The target is an AraC family transcriptional regulator from Cupriavidus.

Target sequence: MTEPPARAILYIHTVSGYCPMPLYQSDSILLEAYYFGDDSESLRLPCGSVCVGAGAILVDGIEPRQLQALRWTPDFLSFDAQGTRHRYPVSRPALVGPGQARFALL

Starting minibinder sequence: GLTPAEQRVARQNMAQYRQEVEGTELVFKKRVREIREAGEEEAKEIGPAAARARANRKIASLRRKFERILAKLPKQFAKLLEKRLAKLRRQQ

Co-folded model of the target and the binder:
């Protein structure tokens, strides 16, 4: 009785329908955009966690008003986790739940 | 030489570096596409030749900026590797 039954294991995989890996604990994300010439934009947003999926990054703990005030499309999303900076090419964010933002990966 | 665990860390570090280079190139291609689309609209106002020349100058400026971003990555990832190896050796 040291292992769950095979049905229980299969149920866990099928009921999930979502595998949020890797998941990082981070207290902020940095959004950056780079334009021709000397123009660039950056904005740091507090958050609670970052999930890097197959085609998108999901960020929890975002204040919706701060994201809705964003007036430019980010090029990069970065965050510090596990003693290093992670940086991803992203596109237009969307609010997808309470305090949750989705950034499409390019 | 590196231990097998250190070699694994080094390989993971290189893979992340390559991913950042690829991602940066994707962003560059996206912004070039946007510049060219805007140039098609500008052609209605200033003519196709002027719009093309202006778009090409914007792309050249953008390319220089992205080349500077890419040029910094090798040193950044070399420093990151030092940190990761030091952390691994301390856990030992």
């Amino acid at each position: 009785m040291t292992e769950p039954p095979a049905r229980a294991i299969l149920y866990i995989h099928t009921v999930s329908g979502y595998c949020p890996m890797p998941l990082y604990q981070s207290d902020s994300i940095l959004l950056e955009a780079y334009y021709f010439g000397d123009d660039s934009e950056s904005l740091r947003l507090p958050c609670g966690s970052v999930c890097v999926g197959a085609g998108a990054i999901l960020v929890d703990g975002i204040e919706p008003r701060q994201l809705q005030a964003l007036r430019w499309t980010p090029d990069f999303l970065s965050f510090d986790a596990q003693g290093t900076r992670h940086r991803y090419p992203v596109s237009r964010p969307a609010l997808v739940g309470p305090g949750q933002a989705r950034f499409a990966l390019l | 030489g590196l231990t097998p665990a250190e070699q694994r860390v080094a390989r993971q570090n290189m893979a992340q570096y390559r991913q950042e280079v690829e991602g940066t190139e994707l962003v560059f291609k996206k912004r070039v596409r946007e510049i060219r689309e805007a140039g098609e609209e500008e052609a209605k106002e200033i003519g196709p030749a002027a719009a093309r020349a202006r778009a090409n100058r914007k792309i050249a400026s953008l390319r220089r900026k992205f080349e500077r971003i890419l040029a910094k990555l090798p040193k950044q990832f070399a420093k990151l590797l030092e940190k990761r190896l030091a952390k691994l050796r301390r856990q030992q």

All structures and binding effects described here are computed predictions, not measurements.

## Variant 1: Glu20Met

How does the binder replacement Glu20Met fare compared with the starting design?

Prediction: It fares far worse. Glu20, in the binder's first helix, only grazes the target's Arg85 and Arg87, yet with methionine the binder cannot be placed reliably. A negative charge near those arginines may matter more than such light contact suggests. The starting design remains the parent, meaning the best design so far.

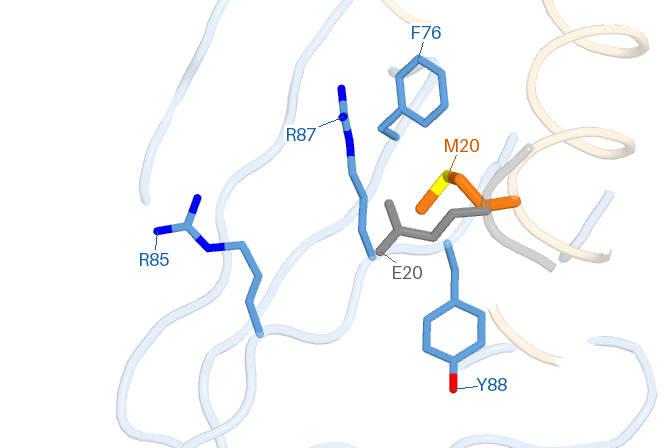
Glu20Met near target Phe76, Arg85, Arg87 and Tyr88, with the old side chain gray, the new one orange and target residues blue. These views use one predicted model apiece and draw its polar contacts as dashes; the description keeps to bonds found in a majority of the models.

## Variant 2: Lys65Arg

True or false: would Lys65Arg outperform the parent?

Prediction: True, it is expected to bind better. In the second helix, Lys65 rests against the target's Tyr34 and hydrogen bonds to the backbone of Tyr35, Gly37 and Asp39. Arginine trades the Gly37 bond for packing and a backbone bond with target Asp38, keeping the rest. Its broad guanidinium group probably suits this run of backbone oxygens. Although binder Phe66 loses contact with target Phe76, this variant becomes the parent.

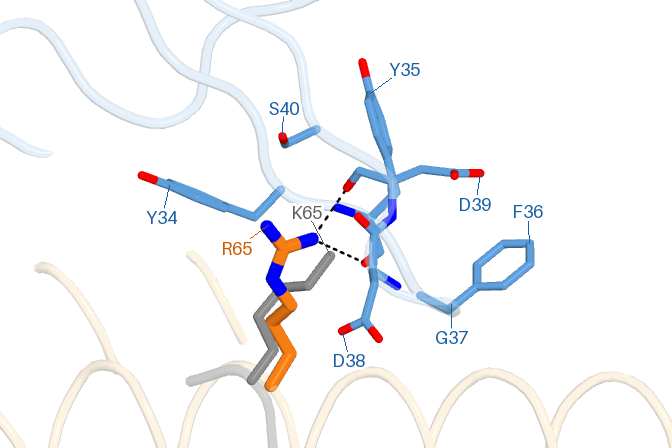
Lys65Arg beside the target stretch from Tyr34 to Ser40.

## Variant 3: Glu20Asp/Ile69Tyr

Is binding lost, preserved or gained with Glu20Asp/Ile69Tyr?

Prediction: Modelled binding declines. In this parent, Glu20 forms a salt bridge with target Arg85; the shorter aspartate pairs with Arg87 instead. On the second helix, Tyr69 keeps isoleucine's contact with target Tyr34 and adds Phe36. Packing rearranges too: binder Thr24, Phe28 and Phe66 meet target Phe36 as Lys58 leaves it, while Thr24 and Val27 lose target Phe76 and Pro89, respectively. Neither replacement can be blamed alone, and neither is kept.

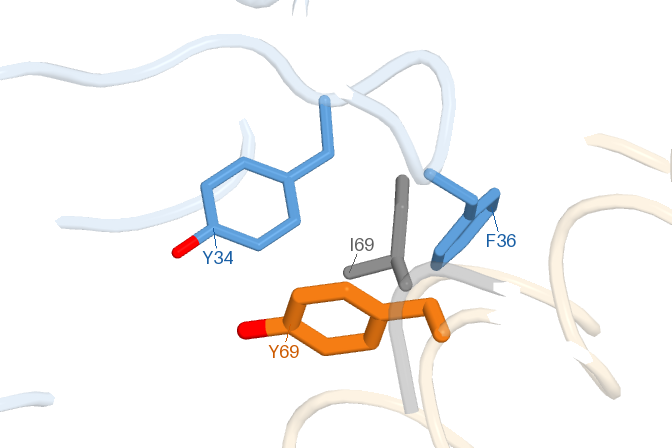
Ile69Tyr with target Tyr34 and Phe36, the old binder overlaid on the new pose.

## Variant 4: Arg31Ile

How does Arg31Ile compare with the parent in predicted affinity?

Prediction: It falls far short. Arg31, in the first helix, lies against the target's Tyr35, hydrogen bonds to the Thr73 backbone and forms a salt bridge with Asp75. Isoleucine can supply neither polar interaction, which probably explains why no dependable complex emerges. Arg31 stays.

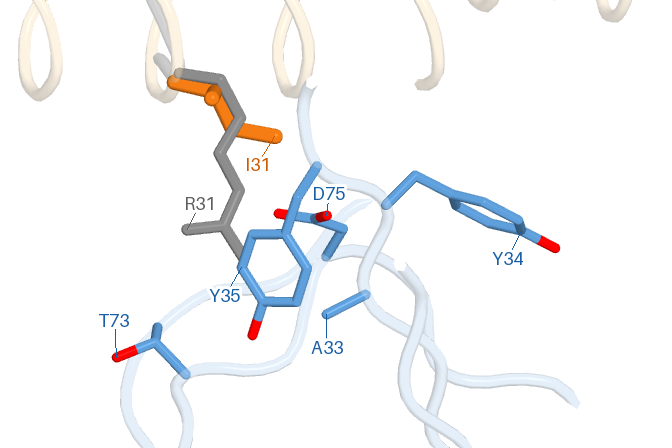
Arg31Ile overlaid on the earlier pose, near target Tyr35, Thr73 and Asp75.

## Variant 5: Leu26Tyr

How would you characterise the impact of Leu26Tyr on the bound state?

Prediction: The bound state is strongly destabilised. Leu26, in the first helix, makes a hydrophobic contact with target Leu106, whereas the tyrosine variant has no convincing docked position. A larger ring with a polar tip may fit this spot poorly. The parent keeps leucine.

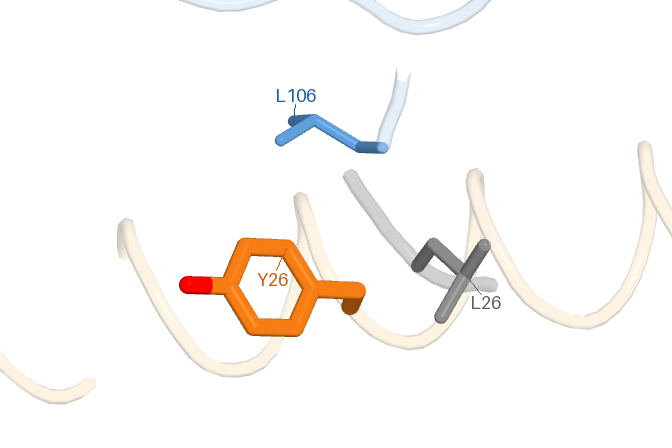
Leu26Tyr beside target Leu106.

## Variant 6: Lys30Arg/Lys58Arg

What's the verdict on Lys30Arg/Lys58Arg?

Prediction: Favourable, as computed binding improves. Lys30, in the first helix, bonds to the target backbone at Pro74 and Val90, pairs with Asp75 and touches Leu106. Arginine keeps all this and adds a hydrogen bond to target Ser91. In the second helix, Arg58 leans on target Phe36 as lysine did, and binder Ile35 picks up contact with that ring. The added bond is a plausible cause, but neither replacement is tested alone. Both enter the new parent.

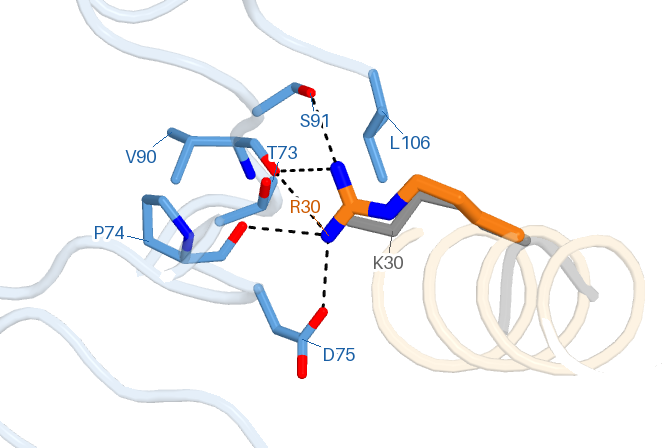
Lys30Arg with target Pro74, Asp75, Val90, Ser91 and Leu106, the old binder overlaid on the new pose.

## Variant 7: Leu73Gln

How does Leu73Gln fare against the parent?

Prediction: It fares about equally. Leu73, in the second helix, only brushes target Arg85, and glutamine makes no lasting contact. There seems to be little to lose here, and the parent is unchanged.

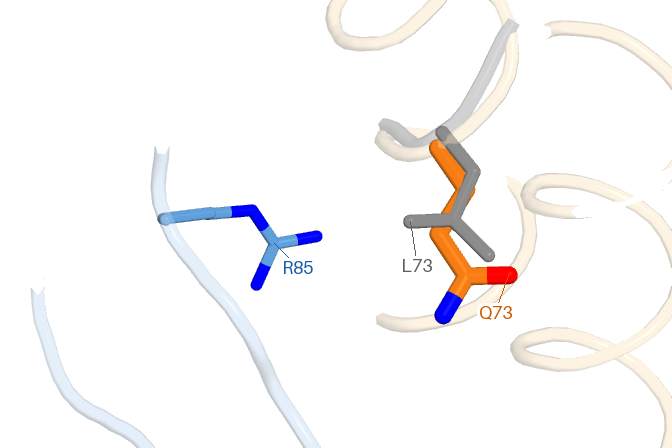
Leu73Gln near target Arg85.

## Variant 8: Ala38Lys

True or false: would Ala38Lys outperform the parent?

Prediction: False, the two roughly tie. Neither alanine nor lysine at this first-helix position engages the target steadily, so the added charge apparently finds no partner. It is not carried forward.

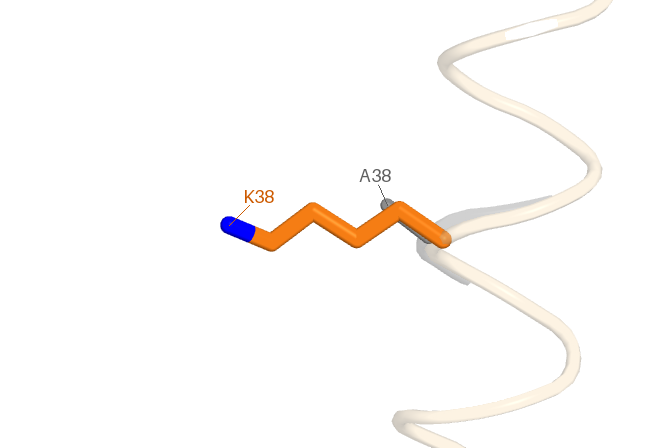
Ala38Lys, with no target residue close enough to draw.

## Variant 9: Glu20Ser

Is binding lost, preserved or gained with Glu20Ser?

Prediction: Binding is expected to decline. Serine gives up the salt bridge to target Arg85 and merely skims Pro89. The binder shifts: its Phe66 and Ile69 reach target Phe76, but its Leu26 loses target Leu106, and its Val27 loses target Phe76 and Pro89. Glutamate may help hold the first helix in register, and it stays.

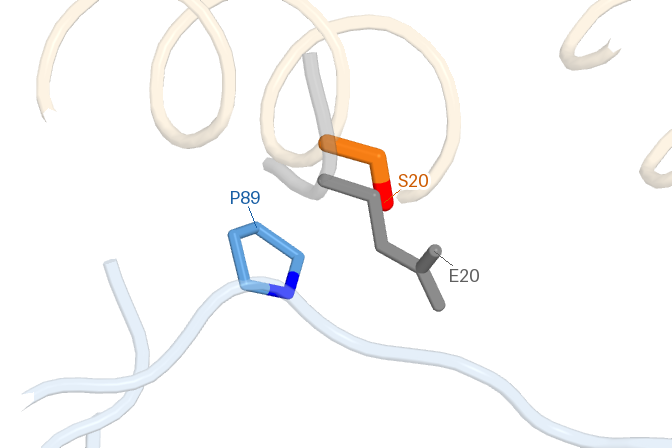
Glu20Ser near target Pro89, the old binder overlaid on the new pose.

## Variant 10: Glu25Leu

Could you say how Glu25Leu compares with the parent in predicted affinity?

Prediction: It matches the parent closely. Position 25 sits between interface residues of the first helix, yet neither side chain holds a contact with the target. Sequence neighbours in a helix point in different directions, which probably explains the tolerance. The parent stands.

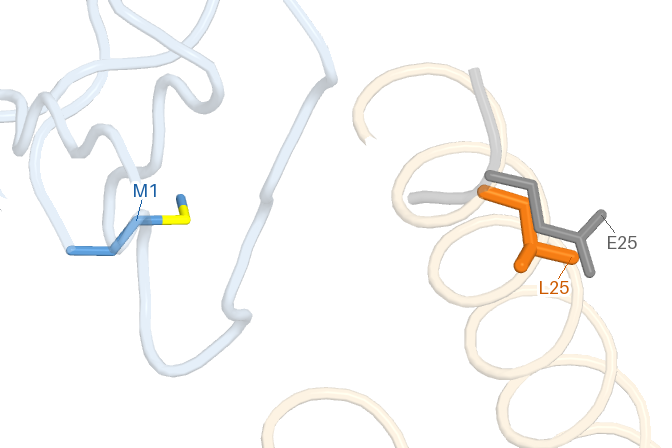
Glu25Leu with target Met1.

## Variant 11: Ala38Lys/Lys83Gln

What impact does Ala38Lys/Lys83Gln have on the bound state?

Prediction: It is greatly destabilised. Neither position 38 in the first helix nor 83 in the second has a steady target partner before or after, so the contacts do not explain this. Ala38Lys alone is about neutral, which points to Lys83Gln or to the combination. The pair is dropped.

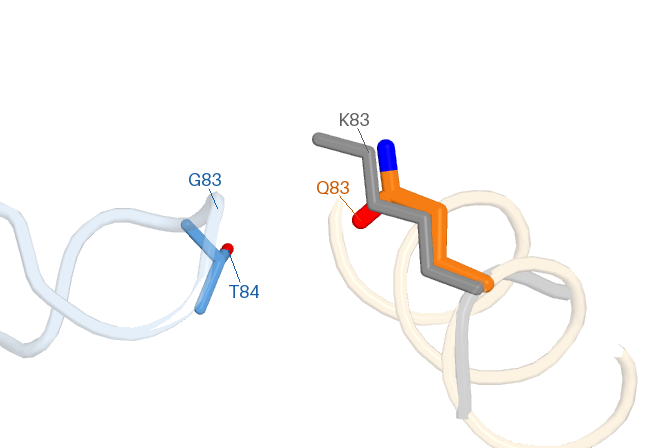
Lys83Gln near target Gly83 and Thr84, the old binder overlaid on the new pose.

## Variant 12: Gly23Gln

What's the verdict on Gly23Gln?

Prediction: Unfavourable, with much weaker modelled binding. Gly23, in the first helix, lies just within reach of target Pro89, and with glutamine the binder's placement becomes uncertain. The helix may pass too close to the target to accommodate a long side chain. Glycine is retained.

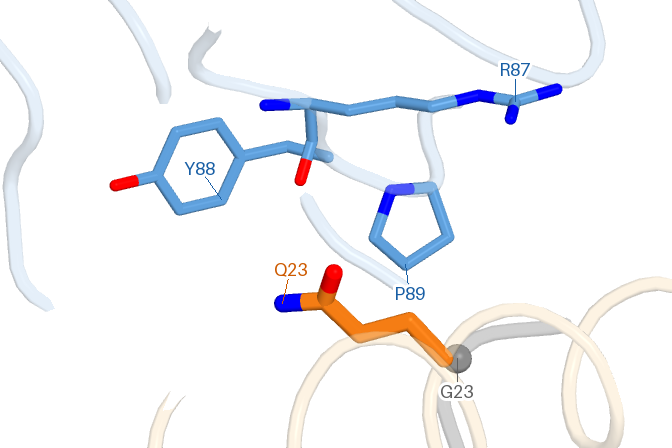
Gly23Gln beside target Arg87, Tyr88 and Pro89.

## Variant 13: Arg30Phe

Could you briefly describe how Arg30Phe fares relative to the parent?

Prediction: It fares far worse. Phenylalanine still touches the target's Leu106 but forfeits the Asp75 salt bridge and the hydrogen bonds to Pro74, Val90 and Ser91. Hydrophobic contact alone appears insufficient at this first-helix site, so Arg30 remains.

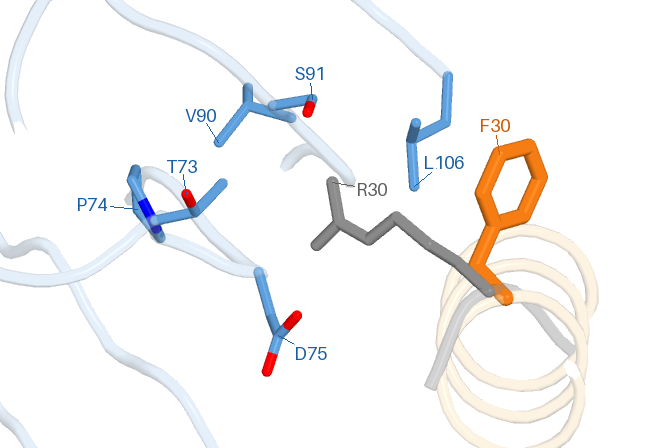
Arg30Phe among target Pro74, Asp75, Val90, Ser91 and Leu106.

## Variant 14: Gln19Ile/Glu22Tyr

True or false: would Gln19Ile/Glu22Tyr outperform the parent?

Prediction: False, it would underperform by a wide margin. In the first helix, Gln19 lightly touches target Tyr88, and Glu22 forms a salt bridge with target Arg7. Neither new residue keeps a stable contact, and binder Arg30 slips off target Leu106. The lost charge pair is a reasonable suspect, though the two effects cannot be separated. Both replacements are discarded.

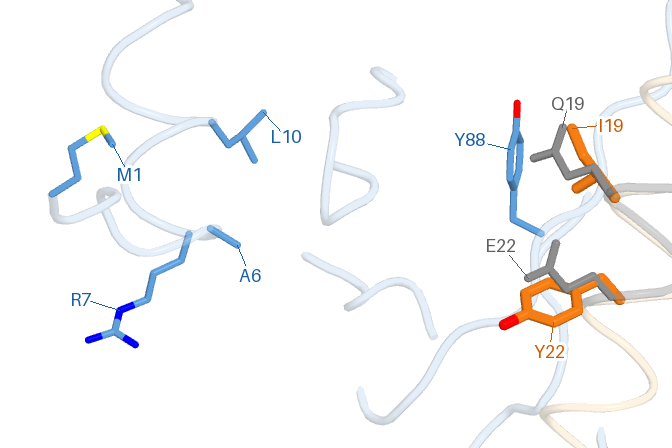
Gln19Ile/Glu22Tyr with target Met1, Ala6, Arg7, Leu10 and Tyr88.

## Variant 15: Arg30Leu/Arg31His

Is binding lost, preserved or gained with Arg30Leu/Arg31His?

Prediction: Computed binding declines sharply. Both first-helix arginines pair with target Asp75 and bond to the nearby target backbone; without them, no trustworthy bound arrangement is found. Leucine is nonpolar and histidine is shorter and mostly uncharged, so this polar network probably fails, consistent with Arg30Phe and Arg31Ile. The arginines stay.

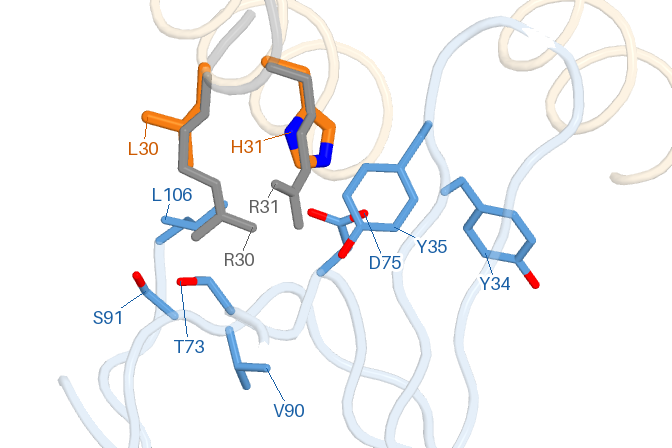
Arg30Leu/Arg31His overlaid on the earlier pose, near target Tyr35, Thr73, Asp75, Ser91 and Leu106.

## Variant 16: Arg68Glu/Gln76Met

How does the predicted affinity of Arg68Glu/Gln76Met compare with the parent's?

Prediction: The two match closely. In the second helix, Glu68 loses arginine's salt bridge to target Asp38, while Met76 settles against target Arg85, which glutamine hardly reaches. The loss and gain may cancel, or both may be minor. The parent is retained.

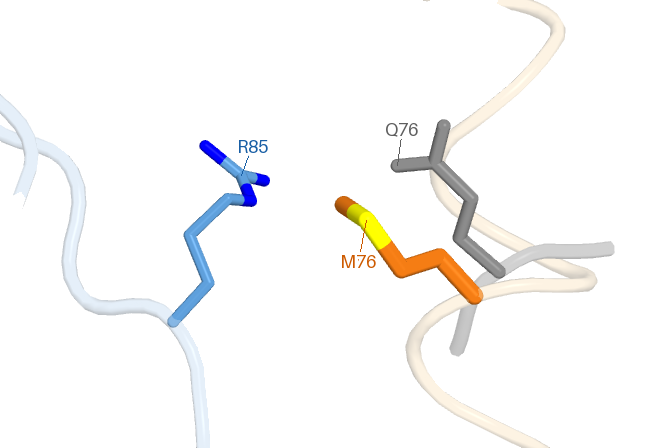
Gln76Met beside target Arg85.

## Variant 17: Glu20Val

How would you characterise the effect of Glu20Val on the bound state?

Prediction: It is severely destabilised. Valine exchanges the salt bridge to target Arg85 for packing against Tyr88 and Pro89, and the binder moves. Its Gln16, Gln19 and Arg31 gain hydrogen bonds to target Tyr88, Ala54 and Tyr34, respectively. However, its Leu26 leaves target Leu106, its Val27 leaves Pro89, and its Arg30 loses the Val90 bond. Methionine, aspartate, serine and valine all fall short here, suggesting that both glutamate's charge and its reach matter. Glu20 stays.

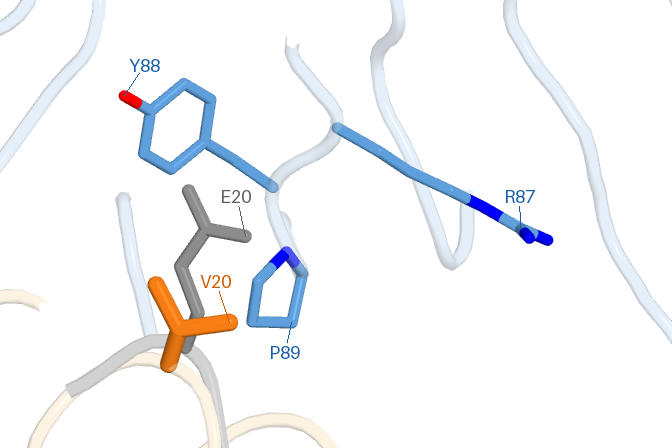
Glu20Val near target Arg87, Tyr88 and Pro89, the old binder overlaid on the new pose.

## What this target wants

The best design overall is Lys30Arg/Lys58Arg/Lys65Arg, reached in variant 6. It is predicted to bind better than the starting design, and its interface is modelled with confidence.

Final sequence: GLTPAEQRVARQNMAQYRQEVEGTELVFKRRVREIREAGEEEAKEIGPAAARARANRRIASLRRRFERILAKLPKQFAKLLEKRLAKLRRQQ

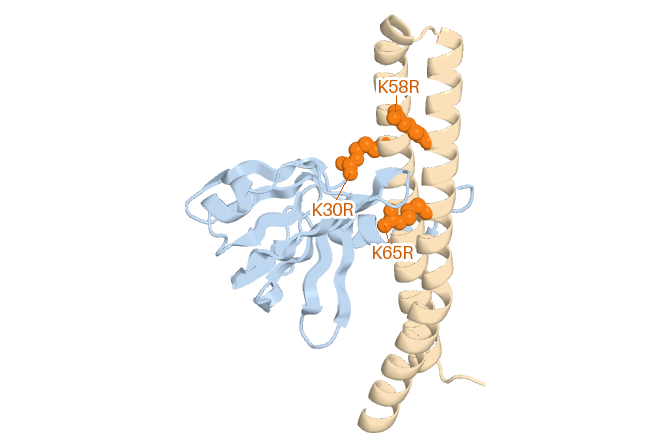
The final complex, with the target pale blue, the binder pale orange and the Lys30Arg/Lys58Arg/Lys65Arg side chains as orange spheres.

The predictions favor long, positively charged hydrogen bond donors at two sites. Binder Arg30 and Arg31 engage target Asp75 and the nearby backbone, while binder Arg65 engages the target backbone at Tyr35, Asp38 and Asp39. Facing the target's Arg85 and Arg7, they favor glutamate at binder positions 20 and 22, with firmer evidence for 20.

Packing completes the modelled interface. Binder Thr24, Leu26 and Val27 cover the target patch of Phe76, Pro89 and Leu106. Binder Ile35, Arg58, Ser61, Leu62, Phe66 and Ile69 cover the target's aromatic run from Tyr34 to Phe36, although most of these positions are never varied.

The predictions argue against a long side chain at binder position 23, tyrosine at 26, nonpolar residues at 30 or 31, and shortening or neutralising Glu20. Replacements at 25, 38 and 73 are individually tolerated without benefit, but Ala38Lys/Lys83Gln cautions against assuming that residues without target contacts are free to change. The favored changes extend the hydrogen bonding or packing of a pose that is otherwise largely preserved.